The target is a DUF3606 domain-containing protein from Mesorhizobium, or possibly one domain of it: MQRFRGNLVSKPADDPYEVVEFANKFGLTTKAAEIILHANGPSRVACDGAARSFVQAVSVWQRDKD

The starting binder is an antibody Fv: VH: QVQLQESGPGLVKPSETLSLTCTVSGGSVSSVKHFWGWIRQPPGKGLEWIGSILYTGLKFYNPSLKSRVTISVDTSKNQFSLKMNSMTAADTAVYYCARFEPTIPIESLYNLDFAIDYWGQGTLVTVSS VL: QSALTQPPSVSGAPGQRVAISCTGSSANPEDGDYYHWYQQLPRTAPKLLIYGSTKRHSGVPDRFSGSQSGTSASLVITGLQPEDEADYFCQSTDSITYPQVFGTGTKVTVL

A model of the two together, with the target as the first chain:
């Protein structure tokens, strides 16, 4: 069908993350996901690196809780 | 004890770039435990956060300054730096480097809340022709 | 730029109680945002006084206390001493895009 064009796989490989998509991928809250995407987007590669760094940091901070 | 020391020029001409370095001793910038960043204070006025960085490259900037600010870390020298382009008289201030300590309770995971537990002594930067 | 609102000044005699409010029109109390307080003595860098809204930083005397209610926070100094004469700043978040914002500052004068 012309409205779908022959290879319309709606994979947003180059599109910026949607917040819920990013949050689910990295186990983030919606708030943390929004903040990280705002500061490091629109690149998915840059946001992935930022998310991994943040998750690593949080794991260390949890160890030091008081 | 952790100590932070700012270094860089105290005088910058209008439209030029400010470049400051903070040297950390008694602790390491090469850790995910803390963000490192910059705060400024115009003479006789309040405090303004400029930006913060984790040594991995994760960073946040004050949105009103973001277009002209770059913060970076040099882990080999245990230093972090501020560059601020297009300086004007309004940018005359004492510039502090600082350590940002997460205050997040474990139950509030991923809430980006930090206290500033170590400050440098500050360096006055004057923007004048 | 957003800033948290503080009174410009408060004063008290030695031994009295003073309170400093900190309010943010954009703060989100549902996210559990915390308030941190800094003391700045004349011609010195600020130093951390209270973190997590209520917890005293190491070495801070018991006469300093903090509290939070909704989007408002308060710093209380009891038993006011001459060395408490300084500027005091609160800090928290303003919005998702402003993760670090300071209050306008309060000058405490000891009479």
């Amino acid at each position: 069908m012309q409205r779908f064009r022959g290879n319309l796989v709606s994979k947003p490989a180059d599109d910026p993350y949607e917040v819920v998509e990013f949050a689910n991928k990295f186990g983030l809250t919606t708030k943390a996901a929004e903040i990280i995407l705002h500061a490091n987007g629109p690149s998915r590669v840059a946001c992935d690196g930022a998310a991994r760094s943040f998750v690593q940091a949080v794991s260390v901070w949890q160890r030091d809780k008081d | 004890q952790v100590q932070l020391q700012e270094s860089g020029p105290g005088l910058v001409k209008p439209s030029e770039t400010l470049s400051l370095t903070c040297t950390v001793s008694g602790g390491s910038v090469s850790s995910v435990k803390h963000f490192w960043g910059w705060i400024r204070q115009p003479p006789g006025k309040g405090l303004e956060w400029i930006g913060s960085i984790l040594y991995t490259g994760l960073k946040f900037y004050n949105p009103s300054l973001k277009s002209r600010v770059t913060i970076s870390v040099d882990t080999s020298k245990n230093q972090f730096s501020l560059k601020m382009n297009s300086m004007t008289a309004a940018d005359t201030a004492v510039y502090y480097c600082a350590r940002f300590e997460p205050t997040i309770p474990i139950e509030s995971l991923y809430n980006l809340d930090f206290a500033i537990d170590y400050w440098g002594q500050g360096t006055l930067v004057t923007v004048s022709s | 730029q957003s800033a948290l609102t503080q009174p410009p000044s408060v004063s008290g005699a030695p031994g009295q109680r003073v309170a400093i409010s900190c309010t943010g029109s954009s703060a989100n109390p549902e996210d559990g945002d915390y308030y941190h307080w800094y003391q700045q003595l004349p011609r010195t860098a600020p130093k951390l006084l209270i973190y997590g809204s209520t917890k005293r930083h190491s070495g801070v005397p018991d006469r300093f206390s903090g509290s939070q209610s909704g989007t408002s926070a308060s710093l209380v100094i009891t038993g006011l001493q001459p060395e408490d004469e300084a500027d005091y700043f609160c800090q928290s978040t303003d919005s998702i895009t402003y993760p670090q914002v300071f209050g306008t500052g309060t000058k405490v004068t000891v009479l």

The site is mostly helical. It has a hydrophobic face that includes the target's I35, F54, V58 and W61, bordered by its charged K31 and D64 and by a loop from G27 to T29. Residues are numbered sequentially along each chain. All structures and binding effects here are computed, not measured. Each step is compared with the best design so far, called the reference.

Step 1 makes heavy-chain V32G+P102I+L112I. V32, in CDR-H1, rests on the target's A57 and V60, with a backbone hydrogen bond to its W61. In CDR-H3, P102 touches that same tryptophan, and L112 touches the target's I35 and F54. On the matter of these mutations, predicted binding improves, and all three enter the reference.

G32 only grazes the target's A57, but I102 covers its A57, V58 and W61 and makes a backbone hydrogen bond to W61. I112 adds the target's A32 and I36 to its contacts. Nearby, heavy-chain E101 gains a hydrogen bond to the tryptophan, while heavy-chain F35 leaves it and now lies against the target's F54. Fuller coverage of the hydrophobic face probably helps, though no single mutation can take the credit.

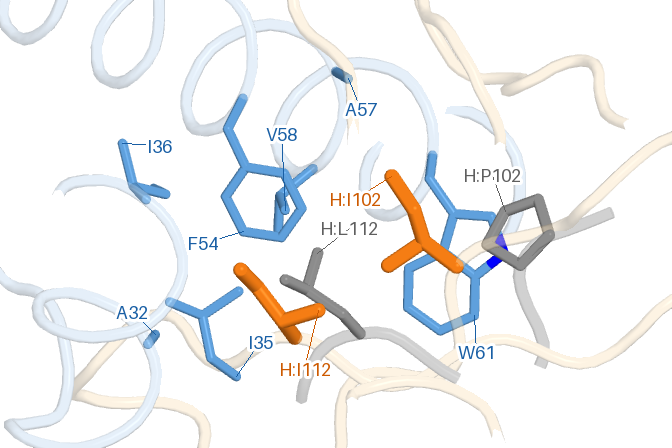
Heavy-chain L112I and P102I beside the target's I35, F54, V58 and W61, with old side chains in gray, new ones in orange and target residues in blue. In every panel, a dashed line is a polar contact in that particular model; the text goes by what most predictions agree on, which may be fewer bonds.

Step 2 tries heavy-chain F35I, replacing the ring that sits against the target's F54. When it comes to this swap, modelled binding gets worse. No reliable pose emerges, but a shorter, branched side chain may be a poor substitute for ring-to-ring packing.

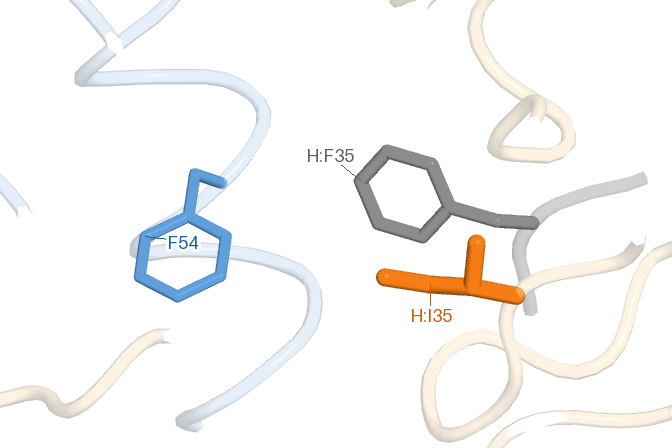
Heavy-chain F35I with the target's F54.

Step 3, heavy-chain G32V, restores the original valine where glycine skims the target's A57. With G32V, the binder is expected to bind less tightly. The valine now meets the target's Q56, and heavy-chain K33 stops packing against the target's D64. With the new CDR-H3 in place, a side chain here may push CDR-H1 out of position.

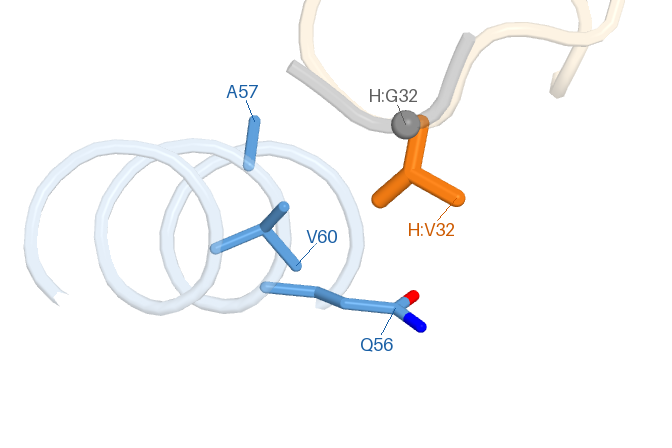
Heavy-chain G32V near the target's Q56, A57 and V60.

Step 4 combines heavy-chain G32S+I106Q. The glycine lightly touches the target's A57, and I106, in CDR-H3, brushes its T29. Predicted binding suffers. S32 makes only glancing contact with the target's A57 and V60, and Q106 finds no steady partner. Heavy-chain K33 again loses its packing on the target's D64, which hints at a preference for glycine next door, although I106Q could also contribute.

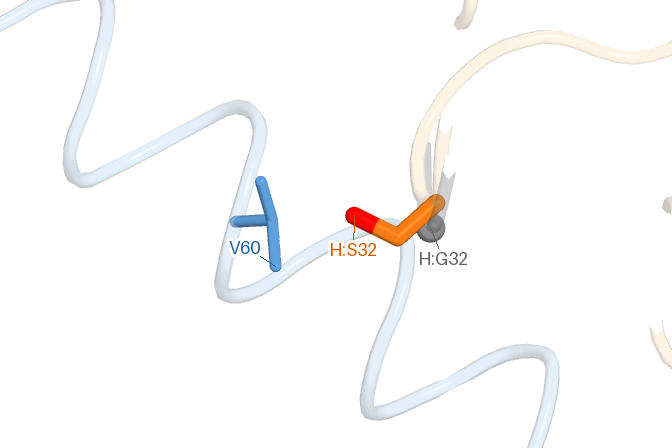
Heavy-chain G32S near the target's V60.

Step 5, heavy-chain F35Y, adds a hydroxyl to the ring facing the target's F54. Here, computed binding gets much worse, and the complex cannot be placed with confidence. Since isoleucine also falls short, the position seems to need both the shape of phenylalanine and its nonpolar tip.

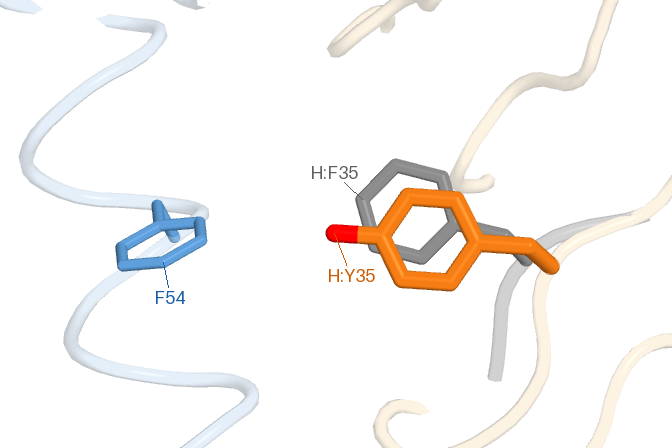
Heavy-chain F35Y next to the target's F54.

Step 6 makes heavy-chain F60Y in CDR-H2, where the phenylalanine lies on the target's I35 and I36. With F60Y, the binder is expected to bind far less tightly. There is no dependable pose to inspect, but a hydroxyl among those isoleucines could be crowded or left without a hydrogen-bond partner.

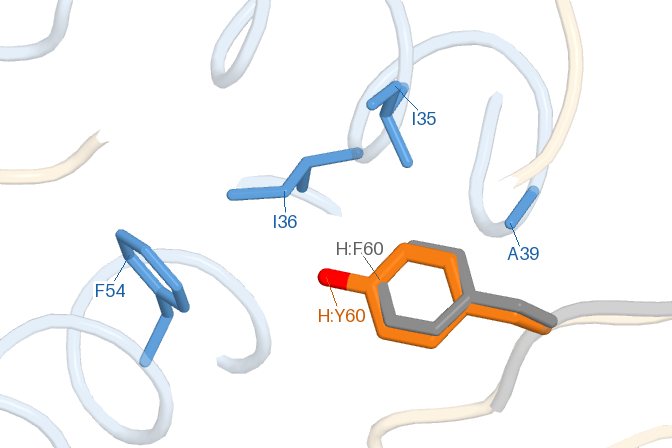
Heavy-chain F60Y among the target's I35, I36, A39 and F54.

Step 7 joins heavy-chain F35L+I104P with light-chain S95T. F35 contacts the target's F54, I104 in CDR-H3 contacts its W61, and S95 in CDR-L3 grazes its I35. For this trio, predicted binding suffers, and the pose is uncertain. Losing the ring at heavy-chain 35 fits the earlier results, but proline could also distort CDR-H3, and the effects cannot be separated.

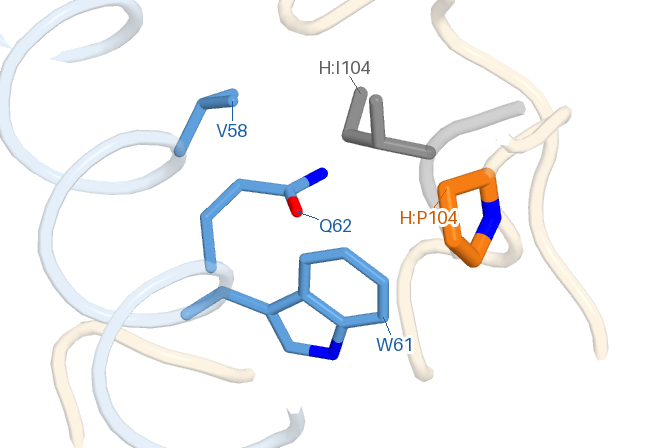
Heavy-chain I104P near the target's V58, W61 and Q62.

Step 8 tests heavy-chain G32E+F60T+Y110K. G32 sits by the target's A57, and F60 on its I35 and I36. Y110, in CDR-H3, lies against the target's V55 and V58 and forms backbone-to-backbone hydrogen bonds with its G27 and T29. Modelled binding gets much worse, with no trustworthy pose. Trading two rings for polar or charged groups on a greasy surface is a plausible cause, as is filling the glycine position.

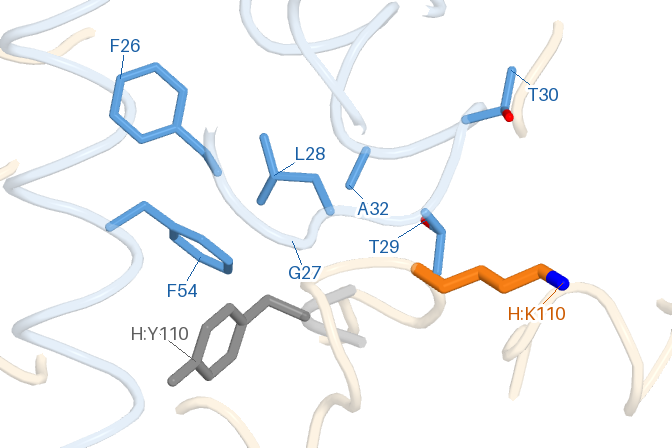
Heavy-chain Y110K laid onto the reference pose, near the target's G27, L28, T29 and F54.

Step 9 pairs heavy-chain F60L+Y110F with light-chain S95R. As before, F60 rests on the target's I35 and I36, Y110 bridges its loop and its V55 and V58, and S95 skims its I35. With this set, the binder is expected to bind less tightly.

F110 keeps the backbone bonds and adds the target's L28 and F54, while R95 hydrogen-bonds to the target's T30 and leans on its K31. However, L60 only brushes the target's I35 and A39, and light-chain I96 loses hold of the target's E34. Those losses may outweigh the gains, and an arginine beside a lysine may carry its own cost.

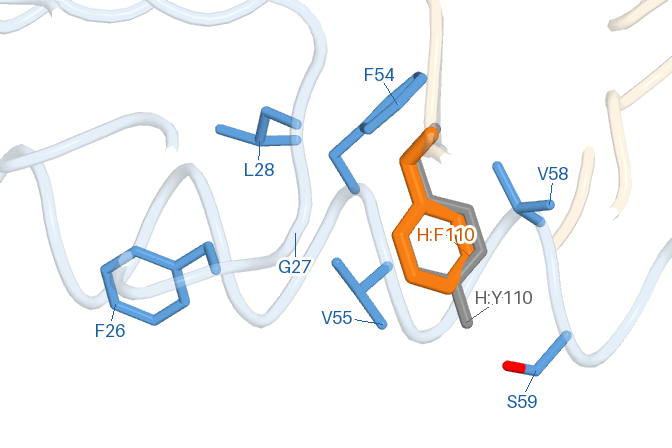
Heavy-chain Y110F with the target's L28, F54, V55 and V58.

Step 10 is heavy-chain L58Y, at a CDR-H2 leucine tucked against the target's A50 and F54. On the matter of L58Y, predicted binding suffers badly. No convincing pose is found, but tyrosine may be too large and polar for this spot.

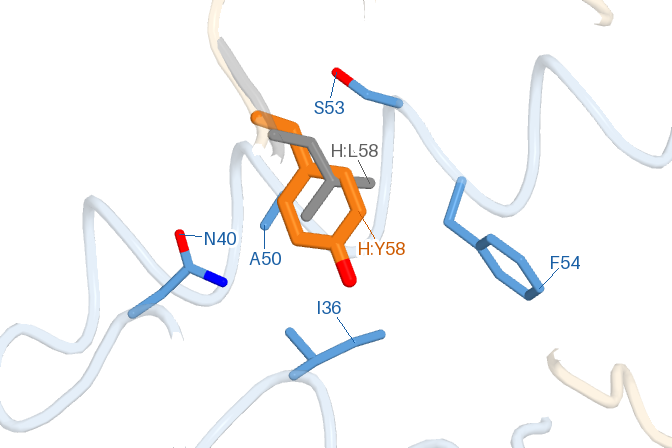
Heavy-chain L58Y near the target's A50, S53 and F54.

Step 11 combines heavy-chain L58R+T103P with light-chain D33N. L58 contacts the target's A50 and F54, T103 in CDR-H3 grazes its W61, and D33 in CDR-L1 forms a salt bridge with its K31. Computed binding gets much worse, and the pose is unresolved. Charge on a hydrophobic patch, a stiffened loop and the loss of an ion pair are all possible causes.

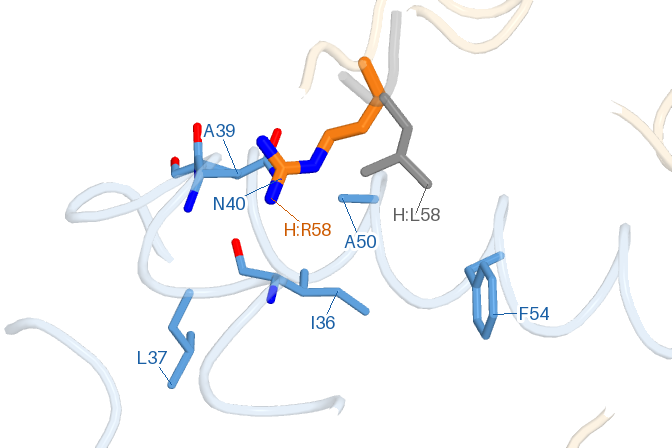
Heavy-chain L58R laid onto the reference pose, near the target's I36, A50 and F54.

Step 12 makes heavy-chain I104L, changing an isoleucine that rests on the target's W61. With I104L, the binder is expected to bind more tightly, and the mutation joins the reference. Leucine keeps the tryptophan contact and also reaches the target's V58. The two side chains are isomers, so the gain probably comes from shape, with leucine branching farther from the backbone.

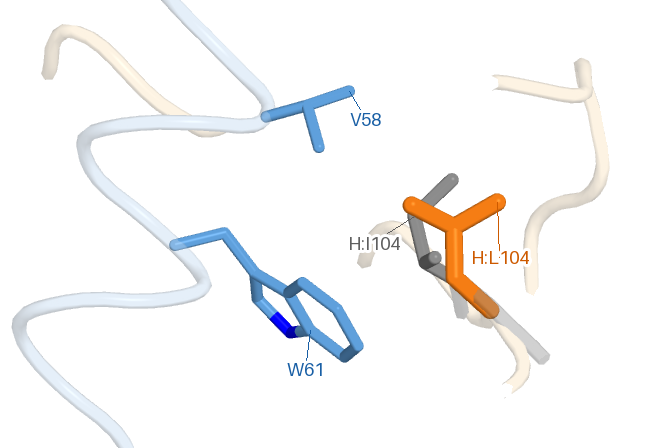
Heavy-chain I104L with the target's V58 and W61.

Step 13 tries heavy-chain Y110Q. In the current reference, the tyrosine touches the target's L28, V55 and V58 and has backbone bonds to its G27 and T29. Predicted binding suffers. Glutamine retains only the bond to T29. Heavy-chain F35, E101 and L109 also lose their contacts with the target's F54, W61 and T29, respectively. Hydrophobic packing at this position may steady much of the surrounding interface.

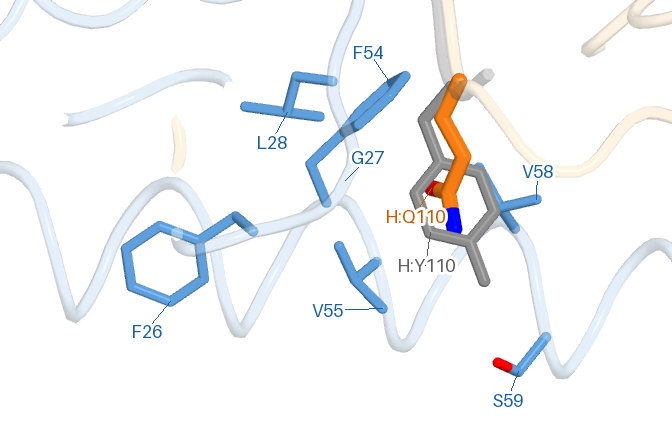
Heavy-chain Y110Q near the target's G27, L28, V55 and V58.

Step 14 brings together heavy-chain E101P+L109Y and light-chain T93K. E101 hydrogen-bonds to the target's W61, L109 lies along its G27, L28 and T29, and T93 in CDR-L3 brushes its K31. When it comes to this combination, modelled binding gets much worse. Without a reliable pose the cause is unclear, though proline cannot make glutamate's side-chain bond and the new lysine may repel the target's K31.

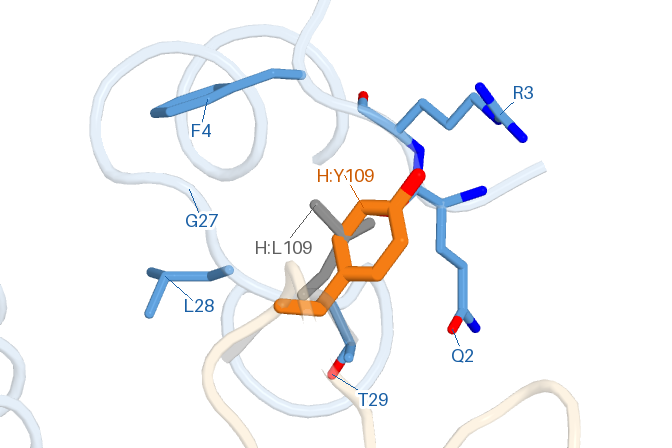
Heavy-chain L109Y near the target's G27, L28 and T29.

Step 15 makes heavy-chain L109E+Y110I. L109 runs along the target's G27 to T29 loop, and Y110 bonds to that loop's backbone while touching the target's L28, V55 and V58. With this pair, the binder is expected to bind more tightly, and both mutations are kept.

E109 touches only the target's T29. I110 preserves the tyrosine's contacts and adds the target's F54, which heavy-chain F114 now reaches too, although light-chain S26 loses a hydrogen bond to the target's K31. A compact hydrophobe may let CDR-H3 settle more closely, but neither mutation is tested alone.

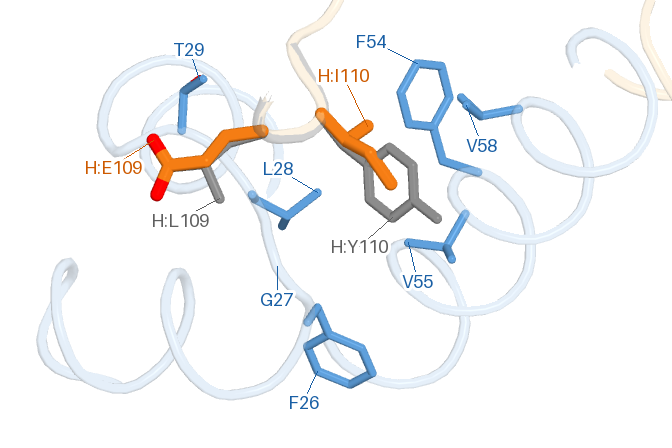
Heavy-chain Y110I and L109E with the target's L28, T29, F54, V55 and V58.

The best design overall carries heavy-chain V32G+P102I+I104L+L109E+Y110I+L112I and an unchanged light chain. It is predicted to bind far better than the starting design, with moderate confidence in the modelled interface.

Its sequence is: VH: QVQLQESGPGLVKPSETLSLTCTVSGGSVSSGKHFWGWIRQPPGKGLEWIGSILYTGLKFYNPSLKSRVTISVDTSKNQFSLKMNSMTAADTAVYYCARFEITLPIESEINIDFAIDYWGQGTLVTVSS VL: QSALTQPPSVSGAPGQRVAISCTGSSANPEDGDYYHWYQQLPRTAPKLLIYGSTKRHSGVPDRFSGSQSGTSASLVITGLQPEDEADYFCQSTDSITYPQVFGTGTKVTVL

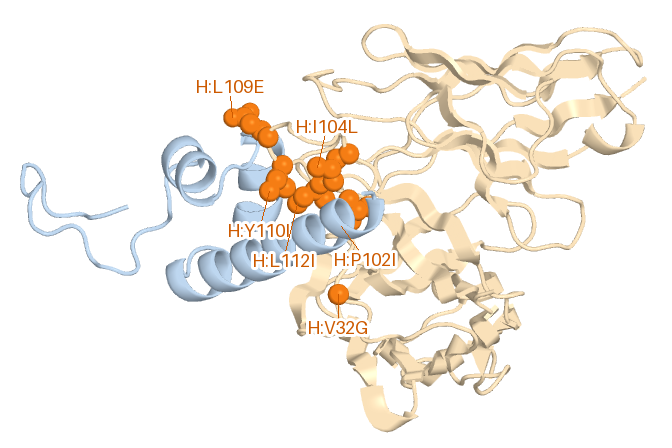
The final complex, with the target in pale blue, the binder in pale orange and side chains that differ from the start as orange spheres.

The predictions favor a binder that covers this target's hydrophobic face with well-fitted aliphatic side chains from CDR-H3. Heavy-chain I102 and L104 meet the target's V58 and W61, and heavy-chain I112 spans its I35, I36 and F54. Heavy-chain 110 appears to need a hydrophobe against the target's L28, V55 and V58, with its backbone bonded to the target's loop. Of this group, only the leucine at heavy-chain 104 shows its benefit in isolation.

Around that core, the predictions favor phenylalanine at heavy-chain 35 and 60, leucine at heavy-chain 58 and glycine at heavy-chain 32. The best design also keeps polar contacts at the rim, from heavy-chain K33 to the target's D64, heavy-chain E101 to its W61 and light-chain D33 to its K31. The clearest things to avoid are tyrosine at heavy-chain 35, 58 or 60, glutamine at heavy-chain 110 and a return to valine at heavy-chain 32. New prolines in CDR-H3 and charges on the hydrophobic face also look risky, though they are tested only alongside other mutations.